This chapter follows a 68-residue minibinder modelled against a YgjP-like metallopeptidase domain-containing protein from Clostridium sp. DSM 8431. Every structure and every outcome described here was computed; nothing was measured in an assay, and whether any of these designs binds is unknown.

Target sequence: MFLGEVYKKVVIEQEFLKREFVCIDKDRLLINVKNKENELKVLEKFFREQCKTYIKEIVKEYISITGLVPKEIKIKEQKTKWGCCTYDNRIFINWKLIMARKSAIKYVIVHEMCHILEKNHSKNFWNKVNEFFPNYKIEDIYLKENGYLMKLKN

Starting design: MDKMAKYAYEYLKEIMGQFTPSSEEAFITLAEGFSDNFSASELEEYYDEMTPEMRKVVDKTKEILKKQ

The predicted pose of the binder on its target:
Amino acid sequence: MFLGEVYKKVVIEQEFLKREFVCIDKDRLLINVKNKENELKVLEKFFREQCKTYIKEIVKEYISITGLVPKEIKIKEQKTKWGCCTYDNRIFINWKLIMARKSAIKYVIVHEMCHILEKNHSKNFWNKVNEFFPNYKIEDIYLKENGYLMKLKN
Amino acid sequence: MDKMAKYAYEYLKEIMGQFTPSSEEAFITLAEGFSDNFSASELEEYYDEMTPEMRKVVDKTKEILKKQ
């Protein structure tokens, strides 16, 4: 899955390939590898790059909407969380979030940006999340129910 | 080298048999991948034997390489 959509993999092996790469079009992922053992590694690299780019776009959008400015935004591998916000307003997003639908990705970013105002999950915190992302509970349920699907597999 | 030109041609031909780009973004992405792997001269060697779709990828790849 990528941005909440299921894609058919087209894997093409070419041993003389200098740089492995991934292309995406419609419902297909073209995965170009030097050997098949690299398939998941190349795909993870592609998803991490896509996550980094997309997250930066979304953060720019919500800085304009909210006026909240994080000190830093980065991707990270995390076992149990989609994201976190540090005490000093640095936001880290689990790269696997790129597999979720766009609205759920935006929800997670708004959630972590609201921690700039409120470090706890207080009533004030959720009021701010609802202000900037009405109906956020729909996305919270989606991530809870579908998070186990957001992994790379052969 | 003549070997790399033939490899580039056969590789692009195999790709187009399984993955035919339908959007400009897909063509650009494929051309970017080719620009990382092949030179303009390697791609030009078999140009006249290519389909229109293959030539579109090659033309875009050469454009990308020129701007580097």

In the modelled complex, the binder laid two helices and the loop between them against the strands and loops near the target's N-terminus. On the first helix, Tyr7 rested on the target's Phe16, while Tyr11 covered Ile12, Gln14, Leu17 and Asn32 and hydrogen-bonded to Asn32. Glu14 and Ile15 lay against Ile12, and Gln18 against Val10. In the binder's loop, Phe19 reached Cys23, Asp25, Arg28 and Leu30, and Ser22 and Ser23 hydrogen-bonded to Asp25. On the second helix, Ala26 touched Asp25, Thr29 touched Cys23, Leu30 met Phe21 and Cys23, and Phe34 met Phe21. Near its end, Asp36 lay against Arg19, and Asn37 bonded through its side chain to the backbone of Lys18 and Arg19. This design was the first template; each variant was compared with the template of its moment and replaced it only if it came out ahead.

The first variant carried Phe34Leu, on the second helix. It came out level with the template in the prediction, which was kept. Phe34 had rested on the target's Phe21; the smaller leucine, which has no ring, made only slight contact with it. The lost aromatic contact apparently contributed little to the predicted binding.

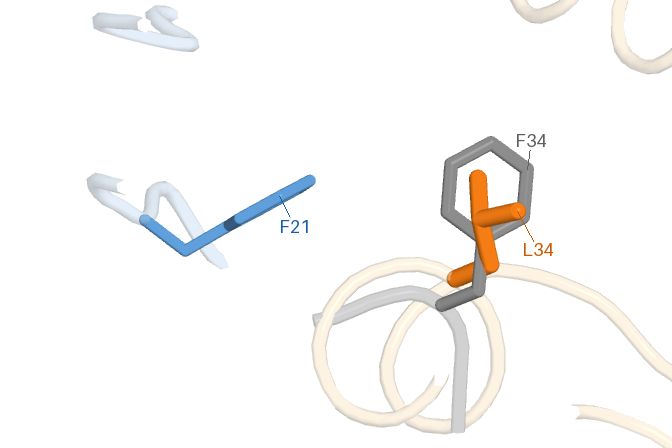
Close-up of Phe34Leu beside the target's Phe21, with the old side chain in gray, the new one in orange and the target in blue. The close-ups each come from a single predicted structure, whose polar contacts are dashed; the text goes by what most predictions agree on, which may be fewer bonds.

The next variant tested Gly33Ala, one position earlier on the same helix. It came out behind in the prediction, and the template stayed. Gly33 had only grazed the target's Phe21, whereas Ala33 sat firmly against it. Tyr11 gained contact with Phe21 too, but Phe34 lost its own. The added methyl group may have taken up room that the neighbouring side chain had used.

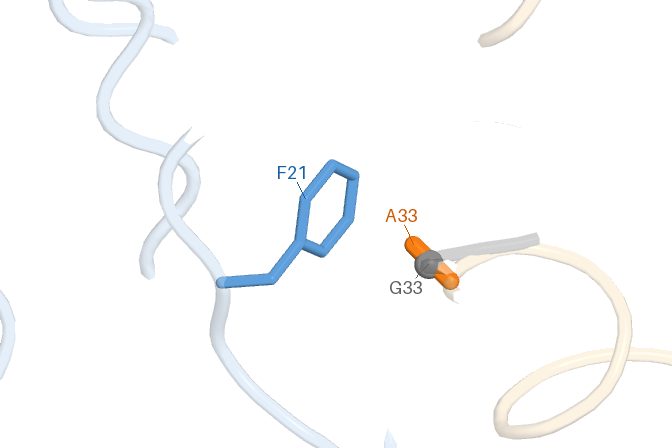
Close-up of Gly33Ala beside the target's Phe21.

Tyr7Arg changed the first helix where it faced the target's Phe16. The variant came out ahead in the prediction and became the template. Arginine kept the contact with Phe16, and the binder's Tyr11 and Phe38 now touched that ring as well, while Asn37 lost its packing against Arg19. A long, positively charged side chain can lie favourably against an aromatic ring, which may be part of the reason.

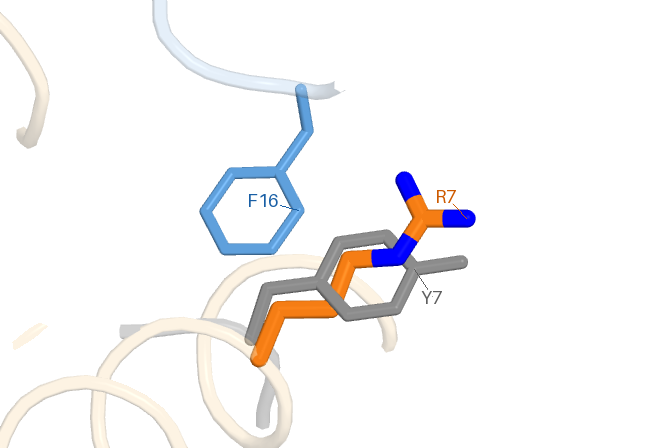
Close-up of Tyr7Arg beside the target's Phe16.

A double variant then combined Arg7Lys with Phe19Ile, the latter in the loop between the helices. It came out far behind in the prediction, so the template remained. Lys7 still lay against the target's Phe16. Ile19, however, kept only Arg28 and Leu30 of the four residues Phe19 had covered, losing Cys23 and Asp25. Glu14 and Ile15 also lost Ile12, and Ser22 lost a hydrogen bond to Asp25, although Gln18 gained a backbone hydrogen bond to Arg28 and contact with Leu30. The smaller side chain at position 19 may have covered the site less well, but the two mutations were not tested apart.

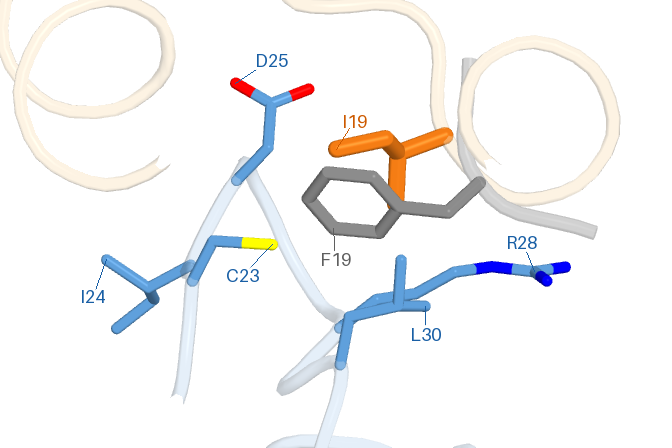
Close-up of Phe19Ile with the target's Cys23, Ile24, Asp25, Arg28 and Leu30.

Ala26Thr, at the start of the second helix, placed a hydroxyl group near the target's Asp25. The predicted effect was close to nil, and the template was unchanged. Alanine had only touched Asp25; threonine kept that contact and added side-chain hydrogen bonds to Asp25 and to the backbone of Ile24. Such bonds may bring little net gain because the same groups can otherwise bond to water.

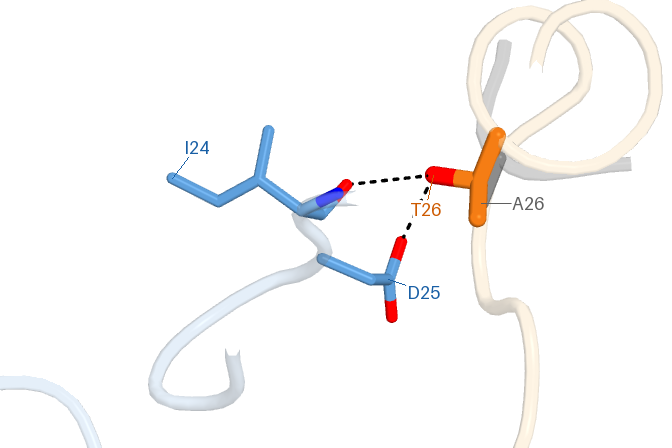
Close-up of Ala26Thr with the target's Ile24 and Asp25.

In Ile15Leu, one aliphatic side chain replaced another of equal size in the middle of the first helix. The predicted effect was negative, and the template held. Both residues packed against the target's Ile12 and Leu30, so the contacts do not account for the result. The different branching of the two side chains may matter, but nothing in the contacts confirms it.

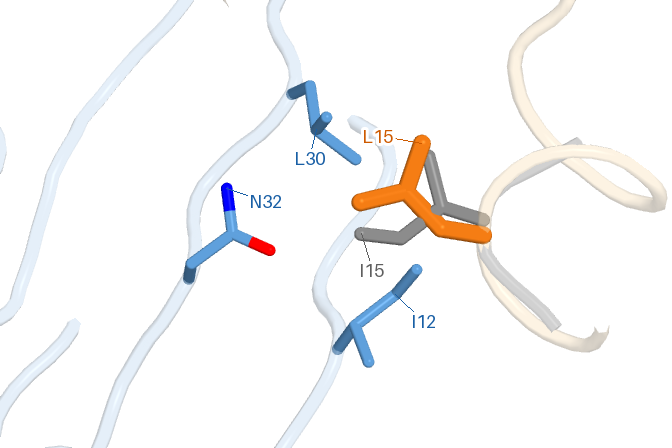
Close-up of Ile15Leu with the target's Ile12, Leu30 and Asn32.

Glu14Ile exchanged a charged side chain for a greasy one on the same helix. The variant and the template were predicted to be about equal, and the template was retained. In the template, Glu14 lay against the target's Ile12 and hydrogen-bonded to Gln14; Ile14 kept the first contact and lost the second. A better hydrophobic match to Ile12 may have offset the missing bond.

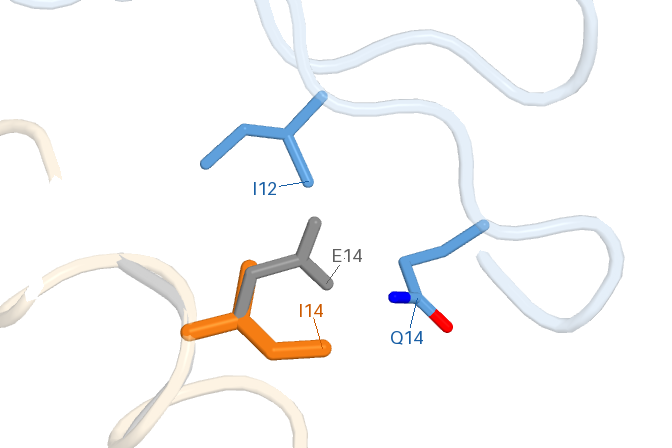
Close-up of Glu14Ile with the target's Ile12 and Gln14.

Leu30Tyr and Gly33Tyr together put two large aromatic residues on the second helix. This variant came out far behind in the prediction, and the template stood. Leu30 had packed against the target's Phe21 and Cys23, with Gly33 just brushing Phe21. For the variant, the modelling settled on no reliable placement, so its contacts cannot be compared. Two bulky rings may simply have been too much for the space, though which one did more harm is unknown.

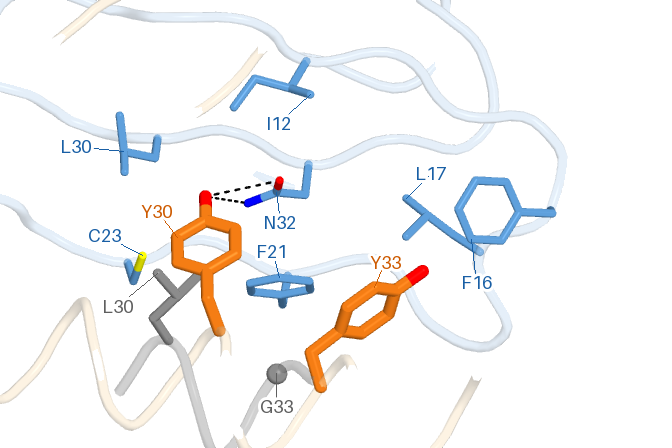
Close-up of Leu30Tyr and Gly33Tyr with the target's Ile12, Phe16, Leu17, Phe21, Cys23, Leu30 and Asn32.

Met4Leu and Gln18Leu were introduced together, near the two ends of the first helix. The pair came out behind in the prediction, leaving the template in place. Met4 had rested on the target's Phe16, which the shorter Leu4 hardly reached. Leu18 kept Val10, added Ile12 and gained a backbone hydrogen bond to Arg28, while Glu14 lost Ile12. The weakened contact at Phe16 may have counted against the pair, but neither mutation was isolated.

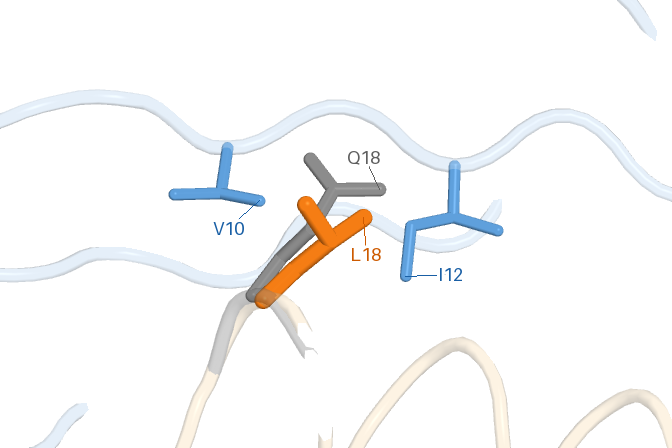
Close-up of Gln18Leu with the target's Val10 and Ile12.

Another pair joined Tyr11Phe on the first helix to Thr29Met on the second. It came out ahead in the prediction and became the new template. Phe11 lost the hydrogen bond to the target's Asn32 but kept all the packing of Tyr11 and added Phe21. Met29 kept Cys23 and extended to Ile24 and Phe46. Phe19 also gained Ile24, while Leu30 lost Phe21. The larger nonpolar surface may have outweighed the lost bond; how much each mutation contributed cannot be said.

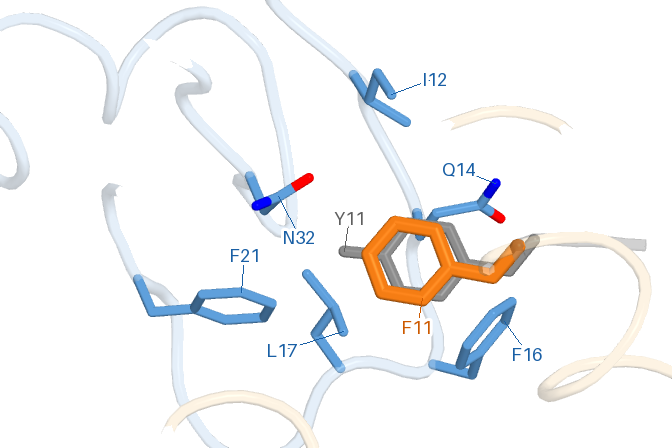
Close-up of Tyr11Phe with the target's Ile12, Gln14, Phe16, Leu17, Phe21 and Asn32.

Glu14Gln removed the negative charge at position 14 while nearly preserving the side chain's size. The prediction put it level with the template, which was not replaced. Gln14 of the binder kept both the packing on the target's Ile12 and the hydrogen bond to the target's own Gln14. The charge itself therefore seemed to matter little here.

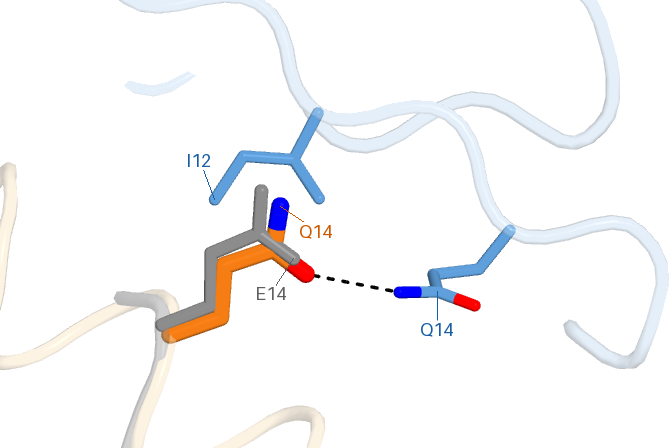
Close-up of Glu14Gln with the target's Ile12 and Gln14.

Ala26Thr was then examined again, now on the template carrying Phe11 and Met29. Once more it came out neither ahead nor behind, and the template stayed. Threonine again bonded to the target's Asp25 and to the backbone of Ile24, but this time Ser23 lost its hydrogen bond to Asp25. One polar contact may have been traded for another.

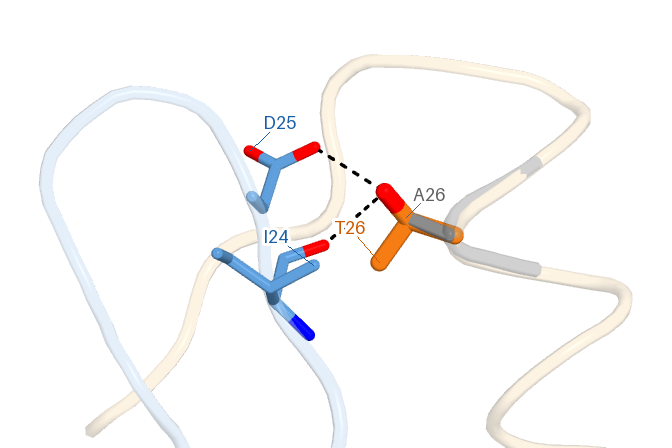
Close-up of Ala26Thr on the later template, with the target's Ile24 and Asp25.

Ser22Thr added a methyl group in the loop, at a residue bonded to the target's Asp25. The predicted change was negligible, and the template was kept. Thr22 retained both the backbone and the side-chain hydrogen bonds to Asp25, as well as the contact with Lys26, and Thr20 gained a backbone hydrogen bond to Arg28. Since the hydroxyl group was preserved, the similar result is unsurprising.

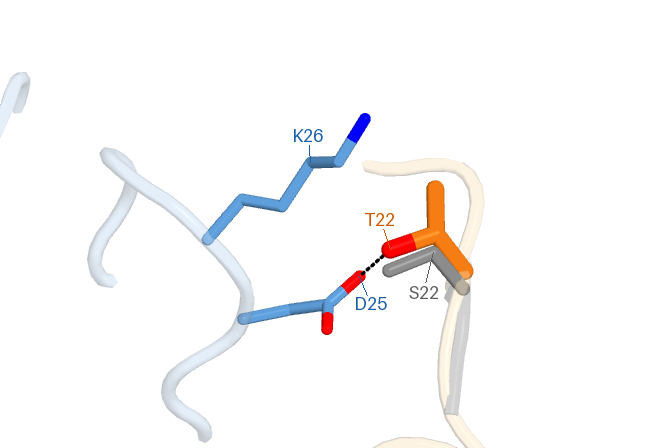
Close-up of Ser22Thr with the target's Asp25 and Lys26.

Pro21Glu replaced the neighbouring loop proline with a flexible, charged residue. It came out behind in the prediction, and the template remained. Pro21 had barely met the target's Asp25; Glu21 formed a backbone hydrogen bond to it and lay against Lys26. Gln18 and Thr20 gained contacts as well, yet Glu14 lost Ile12, Ile15 lost Leu30 and Phe19 lost Cys23. Without proline's stiffness, the loop may have shifted at the expense of the nonpolar packing.

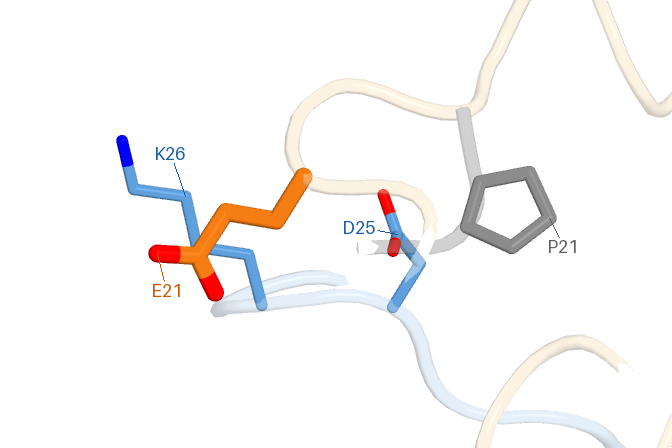
Close-up of Pro21Glu with the target's Asp25 and Lys26, the old binder laid onto the new pose.

Phe19Met and Gly33Ser were made together, in the loop and on the second helix. The predicted effect of the pair was negative, and the template was not displaced. Met19 held the target's Cys23 and Leu30 but lost Ile24, Asp25 and Arg28. Ser33 gained packing on Phe21, while Met29 and Leu30 both lost Cys23 and Ser23 lost its bond to Asp25. Methionine may have covered the site less fully than the aromatic ring, though the serine could share the blame.

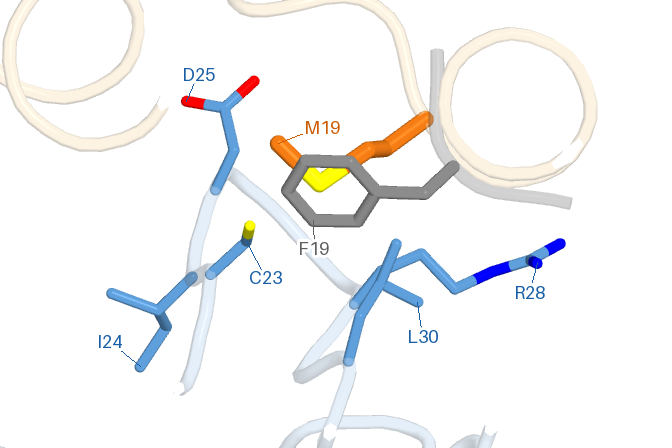
Close-up of Phe19Met with the target's Cys23, Ile24, Asp25, Arg28 and Leu30.

Gln18Glu introduced a negative charge at the end of the first helix. It matched the template in the prediction and did not replace it. Glu18 still packed against the target's Val10 and gained a backbone hydrogen bond to Arg28. That extra bond apparently added little to the predicted binding.

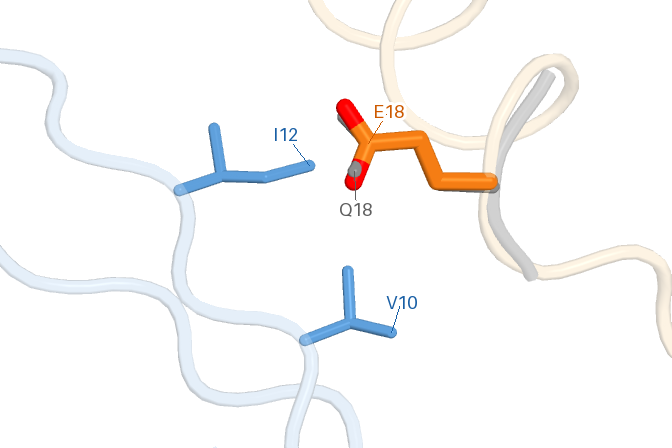
Close-up of Gln18Glu with the target's Val10 and Ile12.

The overall best design was therefore the template carrying Tyr7Arg, Tyr11Phe and Thr29Met, and it came out far ahead of the starting design in the prediction.

Final design: MDKMAKRAYEFLKEIMGQFTPSSEEAFIMLAEGFSDNFSASELEEYYDEMTPEMRKVVDKTKEILKKQ

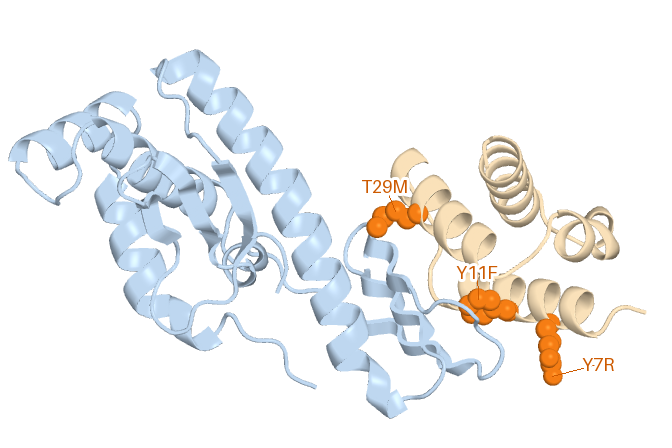
The whole final complex, with the target in pale blue, the binder in pale orange and the side chains that differ from the start as orange spheres.

The predictions favor a binder that covers this target's exposed nonpolar patch and keeps a few polar anchors at its edge. At position 7, arginine was preferred to tyrosine against the target's Phe16; lysine was seen only alongside a harmful partner or partners and remains unjudged. Phenylalanine at 11 and methionine at 29 were favored as a pair, spreading over Ile12, Leu17, Phe21, Ile24 and Phe46. Position 19 seems to need a broad aromatic side chain, since isoleucine and methionine both accompanied losses, though never alone. Isoleucine suited position 15 better than leucine.

Other positions were more forgiving. Position 14 accepted glutamate, glutamine or isoleucine, position 26 alanine or threonine, position 34 phenylalanine or leucine, and position 18 glutamine or glutamate. At position 22, serine and threonine both kept the bonds to Asp25. The main things to avoid are replacing Pro21 with glutamate and adding bulk at Gly33: alanine there was unfavorable by itself, and serine and tyrosine were unfavorable in company. New hydrogen bonds alone were a poor guide, as they often appeared without any predicted gain.